Researcher: The target, a BON domain protein from Planctomycetota, ends in a tyrosine, an aromatic ring on a loop at the very tip of the chain. Its sequence is: MSLRPVSSGRRLTFPHMSSTTRELERLIHERITSRLGRRIRNLAVAVDRGVIHLAGQCSTYYSKQLAQHVVLGVVEDEVIDNEIEVSVPRTSSNPNY

The starting design, a 92-residue minibinder, is: SRELEREVERLMEQGEDILEALRELAREVSPEGRRRIERYVAYSEARMEELRRNIEASRDPRRRREHAELLEDFVERLERRLRRLRRELAAA

Here is the predicted structure of the unmutated complex.
């Protein structure tokens, strides 16, 4: 039953303002990954001065917008800068929405 | 699809009304609070328009409905934000 890793040397400092920000970044990353899985590739989340920045790649505008929707379930009042890129299909098909 | 178009129009109007109410109430808070609310309003206007464009651009009826659900959820969040601000101001 235990999936908890035994720790490791990763926990170097507590408590810290940047550690709270990193915890929020990690939570957001986990929630997006849980909902969308591999539909967002190279997902990166950064929280800076009250703005949440999302980056990565996906193949549909729906996935891009759903990632942002998931973040709104974690935070209420924050501005989200969604820089996730939607790839154009090789077959020149139109937007994948 | 006519029914969805009417629903999207209603949601956009509702969201715009909420954002105007937030702007009006922002005049009653501190300068710092007002700047935060105004930034949130500008962000929210852009997001509503982006969602509307995605709905209009999608050709698959199921996907159009999925995008519209995201718009509906966003407008509901705006409404909750407005109600919270009103309660905070009434309590002050």
């Amino acid at each position: 039953m235990s999936l908890r890793p035994v720790s490791s040397g990763r926990r170097l400092t507590f408590p810290h303002m940047s550690s709270t920000t990193r915890e929020l970044e990690r939570l957001i990353h986990e929630r997006i990954t849980s909902r969308l899985g591999r539909r967002i590739r190279n997902l990166a989340v950064a929280v800076d001065r009250g703005v949440i920045h999302l980056a990565g790649q996906c193949s549909t505008y729906y996935s891009k917008q759903l990632a942002q929707h998931v973040v709104l379930g974690v935070v209420e009042d924050e501005v989200i800068d969604n820089e996730i890129e939607v790839s154009v299909p090789r077959t020149s098909s139109n937007p994948n929405y | 699809s006519r029914e969805l178009e009417r629903e999207v129009e209603r949601l956009m109007e509702q969201g715009e009304d909420i954002l105007e109410a937030l702007r009006e109430l922002a005049r009653e808070v501190s300068p710092e609070g007002r700047r935060r609310i105004e930034r949130y309003v500008a962000y929210s206007e852009a997001r509503m328009e982006e969602l509307r464009r995605n709905i209009e651009a999608s050709r698959d009826p199921r996907r159009r409905r999925e995008h519209a659900e995201l718009l509906e959820d966003f407008v509901e969040r705006l409404e909750r934000r407005l109600r919270r601000l009103r309660r905070e101001l009434a309590a002050a």

How do they meet?

Modeller: The binder's second and third helices lie against a target helix bearing Tyr62, Gln65, Gln68, His69 and Leu72, and reach the target's terminal Tyr97 and acidic Asp77. All structures and outcomes here are computed, so experiments might disagree. Each trial alters the best design so far, the parent sequence.

Researcher: The first trial pairs Ala57→Val with Leu70→Gln. Ala57 rests on target Tyr97, and Leu70 on target Tyr62, Gln65 and His69.

Modeller: The pair scores far below the parent sequence, and no reliable pose emerges. A polar amide may suit Leu70's niche poorly, or branched valine may strain the helix; the effects cannot be separated.

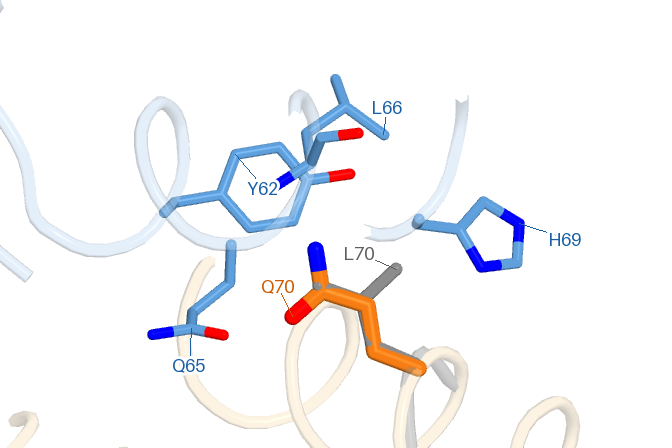
Leu70→Gln overlaid on the earlier pose near Tyr62, Gln65, Leu66 and His69, with the old side chain gray, the new one orange and target residues blue. Dashes in these pictures mark polar contacts in a single prediction; the text goes by what most predictions agree on, which may be fewer bonds.

Researcher: What about Glu50→Gln? The glutamate hydrogen-bonds to target Gln65.

Modeller: It scores about level, so the parent sequence stays. The pose shifts but glutamine keeps the bond, suggesting the charge is dispensable.

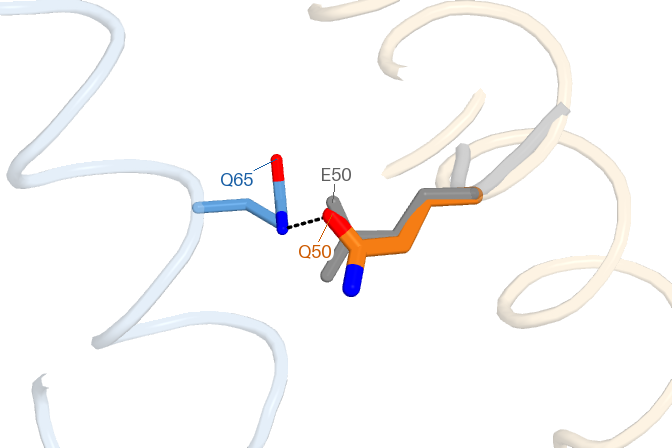
Glu50→Gln beside target Gln65, with the old binder overlaid on the new pose.

Researcher: Arg84 forms a salt bridge with target Asp77. What does Arg84→His do?

Modeller: Predicted binding hardly changes, and it is not kept. Histidine finds no lasting contact, so that outlying bridge seems to add little.

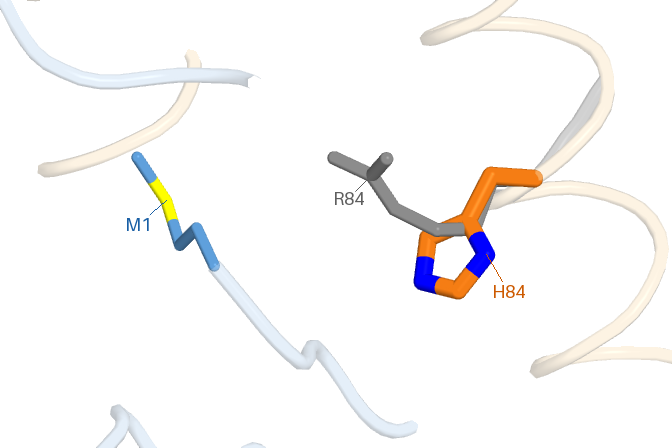
Arg84→His near target Met1, with the old binder overlaid on the new pose.

Researcher: And Tyr40→Lys, where the ring only grazes target Glu76 and Asp77?

Modeller: That is predicted to bind better and becomes the parent sequence. Lys40 hydrogen-bonds to the backbone of Glu76, and the pose shifts, giving binder Arg47 and Arg77 backbone bonds to the target helix. A flexible, positive side chain plausibly suits this acidic loop.

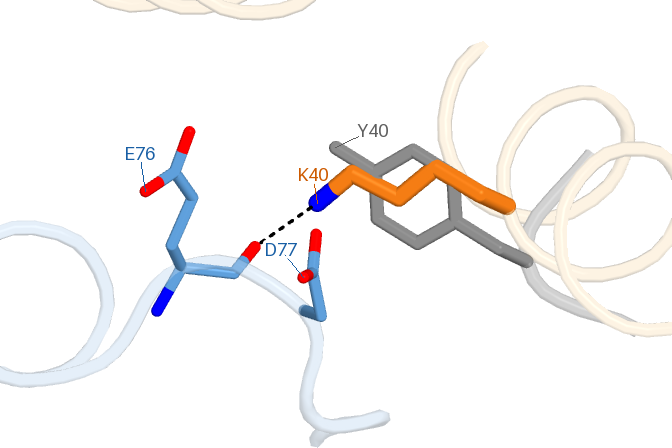
Tyr40→Lys beside target Glu76 and Asp77.

Researcher: Next is Arg47→Tyr. The arginine hydrogen-bonds to target Gln65 and lies against target Gln68 and Leu72.

Modeller: It scores above the parent sequence and is carried forward. Tyrosine keeps the packing and hydrogen-bonds to target His69, while binder Arg36 gains a salt bridge to target Asp77. A rigid ring may cover this surface well enough to outweigh the lost bonds to Gln65.

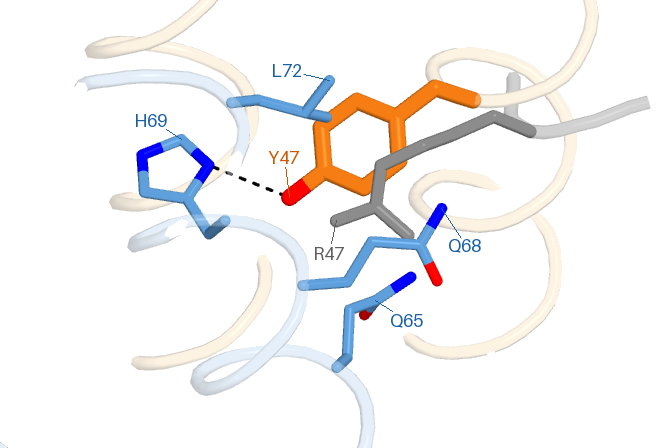
Arg47→Tyr among target Gln65, Gln68, His69 and Leu72.

Researcher: Glu66 leans on target Tyr62. How does Glu66→Gly fare?

Modeller: It is predicted to bind worse and is dropped. Glycine scarcely reaches the ring, and probably loosens the binder's helix too.

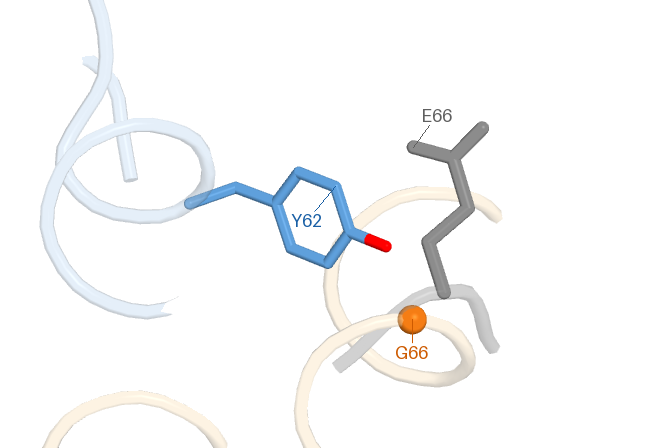
Glu66→Gly beside target Tyr62.

Researcher: What of Arg39→Leu? Arg39 sits against Val79 on a target strand.

Modeller: This falls far below the parent sequence. Leucine makes no stable contact, despite the hydrophobic valine nearby. Arginine's reach, and perhaps its charge near the acidic loop, seem to matter.

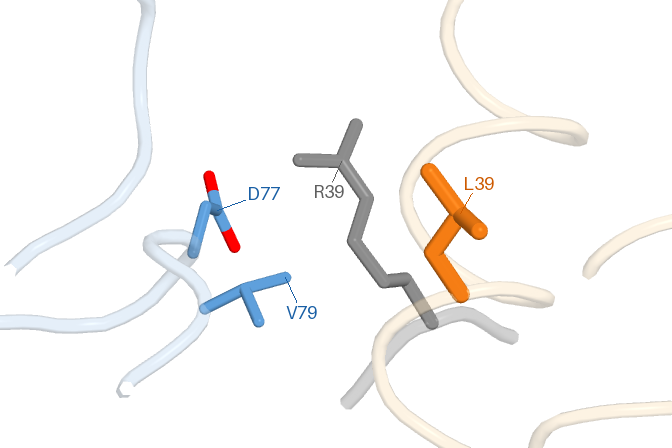
Arg39→Leu near target Asp77 and Val79.

Researcher: Suppose Ala57→Leu comes with Glu66→Ser. The old residues touch target Tyr97 and Tyr62, respectively.

Modeller: Together they score below the parent sequence. Both new residues still touch those rings, so the contacts neither explain the loss nor assign it to one replacement.

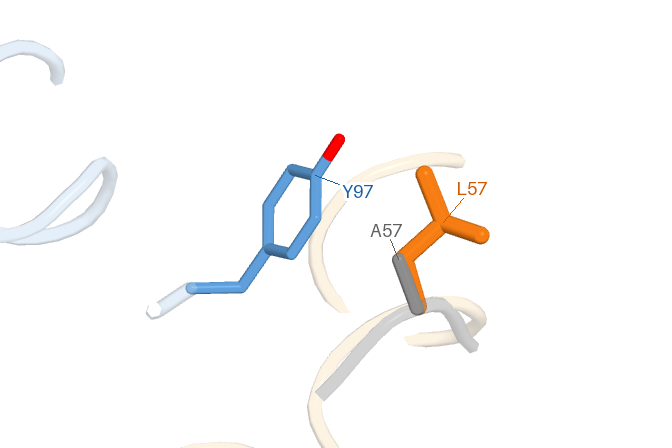
Ala57→Leu beside target Tyr97.

Researcher: Leu51 lies against target Gln65. What happens with Leu51→Thr?

Modeller: Predicted binding is worse, so leucine stays. Threonine hydrogen-bonds to Gln65, but that apparently does not repay the lost nonpolar contact.

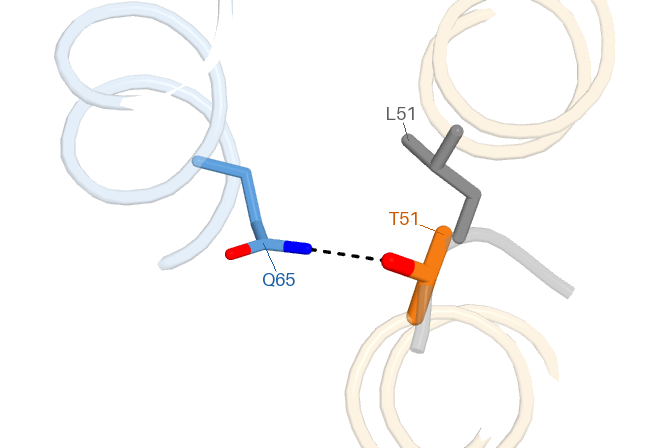
Leu51→Thr beside target Gln65.

Researcher: Now take Glu38→Arg with His67→Phe. Glu38 has no regular target contact, and His67 touches target Tyr62.

Modeller: The pair is predicted to bind better, and both enter the parent sequence. Phe67 nestles among target Tyr61, Tyr62, Gln65 and Tyr97, while Arg38 stays clear of the target. Aromatic packing is the likelier cause, though neither replacement is tested alone.

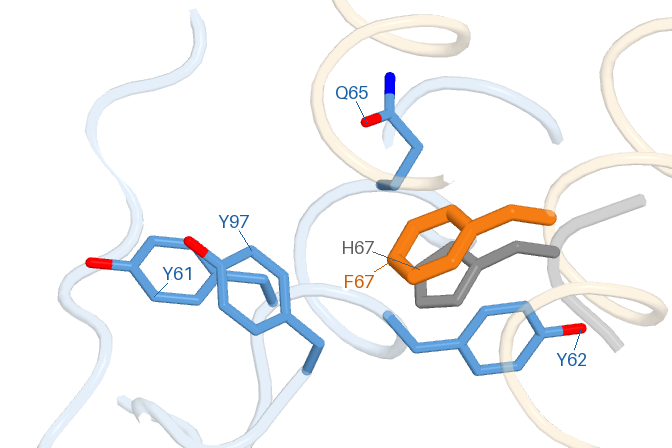
His67→Phe among target Tyr61, Tyr62, Gln65 and Tyr97.

Researcher: From within that tyrosine cluster, what does Phe67→Lys do?

Modeller: It scores far below the parent sequence and yields no dependable pose. Lysine lacks a flat face for the rings, and its charge is probably costly to bury.

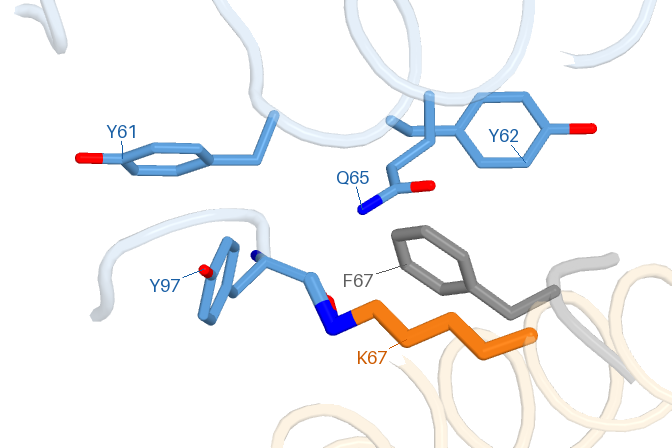
Phe67→Lys with target Tyr61, Tyr62, Gln65 and Tyr97.

Researcher: And Glu88→Arg, where the glutamate has no persistent target contact?

Modeller: The outcome is essentially unchanged, and it is not adopted. Arginine also stays off the target, presumably too distant for the charge reversal to matter.

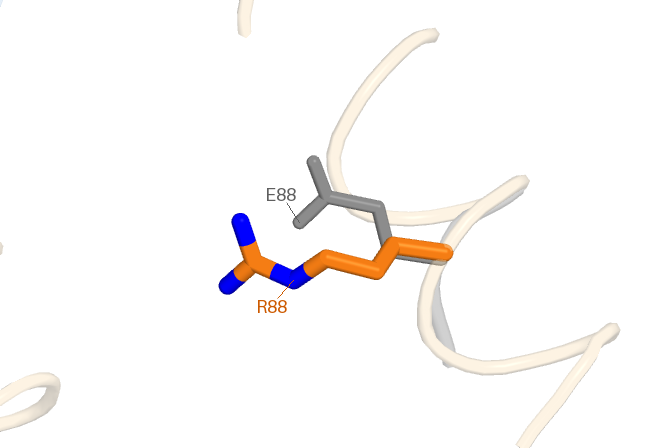
Glu88→Arg, with no target residue close enough to draw.

Researcher: Back at the leucine touching target Gln65, how about Leu51→Val?

Modeller: It scores roughly level, and the parent sequence stands. Valine still rests on Gln65. Since it resembles threonine in shape, threonine's trouble was probably polarity more than size.

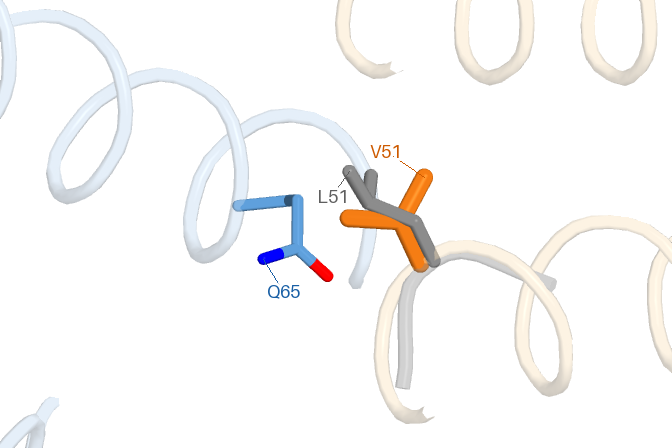
Leu51→Val beside target Gln65.

Researcher: Arg63 lies against target Tyr62 and Tyr97 and hydrogen-bonds to the latter's backbone. What follows from Arg63→Ala?

Modeller: The variant is predicted to bind far worse. Alanine retains only a contact with Tyr97, the pose shifts, and binder Ala57 and Phe67 lose that ring. Arginine appears to hold the target's tail in place for its neighbours.

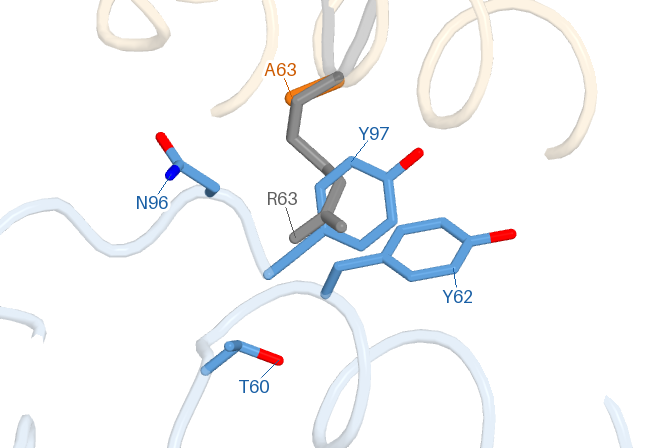
Arg63→Ala near target Thr60, Tyr62, Asn96 and Tyr97.

Researcher: What about Phe67→Pro, replacing the ring that meets target Tyr61, Tyr62, Gln65 and Tyr97?

Modeller: That lands far below the parent sequence. Proline merely brushes Tyr62, and in the shifted pose binder Ala57 and Ser58 lose target Tyr97. It likely both empties the cluster and distorts the third helix.

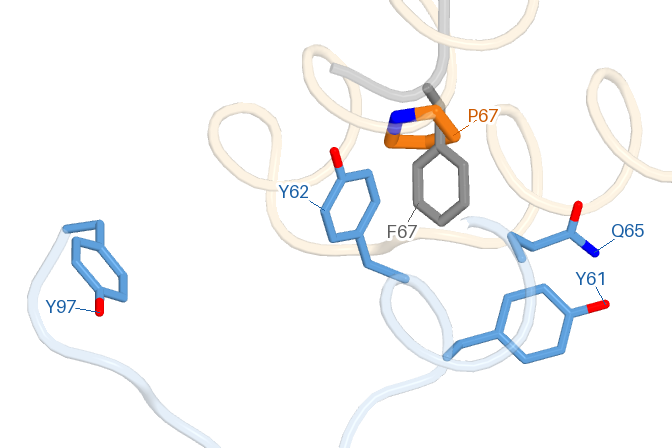
Phe67→Pro with target Tyr61, Tyr62, Gln65 and Tyr97.

Researcher: Lys40 hydrogen-bonds to the backbone of target Glu76. How does Lys40→Gln compare?

Modeller: Predicted binding is much the same, so lysine remains. Glutamine touches target Asp77 and bonds to its backbone instead. Reaching the loop's backbone with a hydrogen-bond donor may therefore matter more than charge.

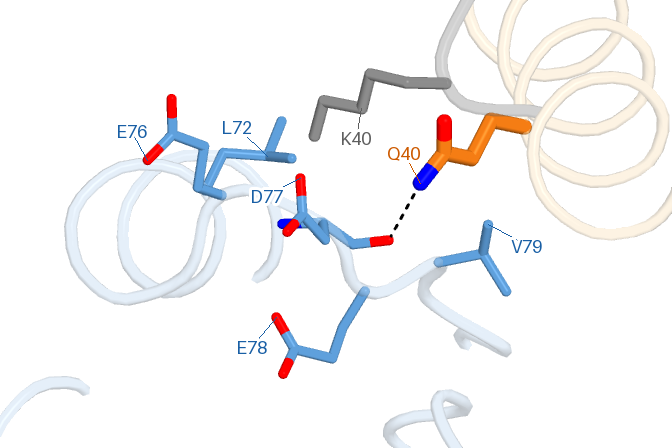
Lys40→Gln near target Leu72, Glu76, Asp77, Glu78 and Val79.

Researcher: Consider Leu70→Ala with Arg81→Tyr. Leu70 contacts target Tyr62, Gln65, Leu66 and His69, and Arg81 forms salt bridges with target Glu76 and Asp77.

Modeller: They score below the parent sequence and are discarded. The pose shifts, Ala70 reaches only His69, and Tyr81 just skims Asp77. Lost packing, lost charge pairing or both could be responsible.

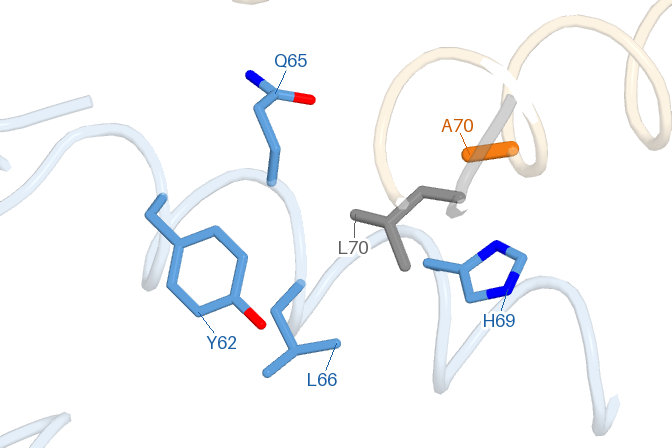
Leu70→Ala with target Tyr62, Gln65, Leu66 and His69.

Researcher: Arg36 touches target Asp77 and forms a salt bridge with it. What about Arg36→Lys?

Modeller: It scores about even and is not kept. Lysine hardly reaches Asp77, suggesting that this bridge is expendable, at least while a positive charge remains.

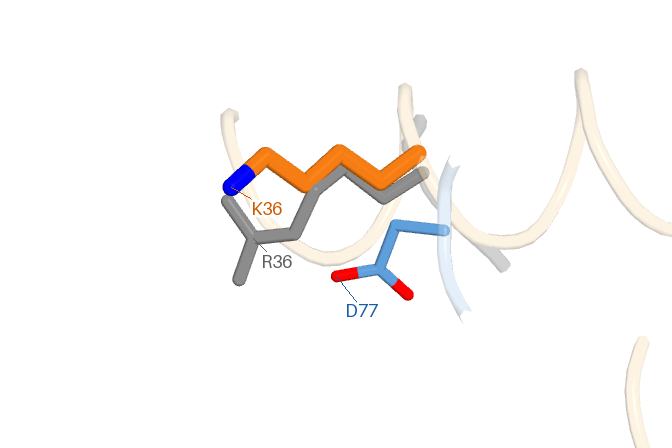
Arg36→Lys beside target Asp77.

Researcher: Which design comes out best overall?

Modeller: The one carrying Glu38→Arg, Tyr40→Lys, Arg47→Tyr and His67→Phe. It is predicted to bind far better than the start, with a confidently modelled interface. Its sequence is: SRELEREVERLMEQGEDILEALRELAREVSPEGRRRIRRKVAYSEAYMEELRRNIEASRDPRRRREFAELLEDFVERLERRLRRLRRELAAA

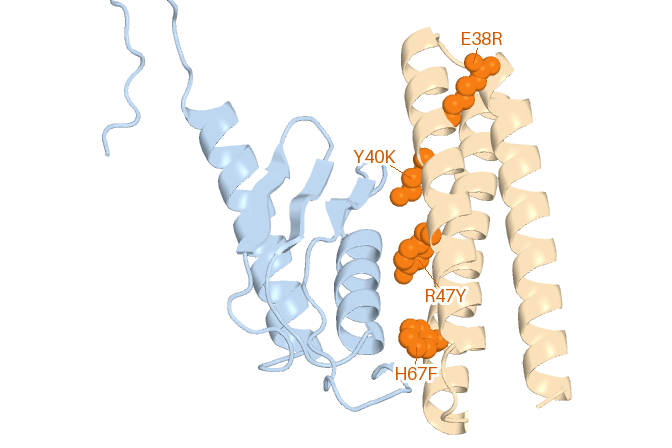
The final complex, with the target pale blue, the binder pale orange and side chains that differ from the start as orange spheres.

Researcher: So what does this target want from a binder?

Modeller: At the target's tyrosines, the predictions favor an aromatic ring at binder position 67 and an arginine at 63 that secures the terminal Tyr97. Along the target helix, they favor tyrosine at 47 and a nonpolar residue at 51. Leucine at 70 looks worth keeping, though it is only changed in pairs. Near the target's acidic loop and adjoining strand, they favor arginine at 39 and a flexible hydrogen-bond donor, lysine or glutamine, at 40.

The predictions disfavor lysine or proline at 67, glycine at 66, shorter nonpolar residues in place of Arg39 or Arg63, and trading the packing at 51 for threonine's hydrogen bond. The replacements tried at binder positions 36, 50, 84 and 88 make little predicted difference.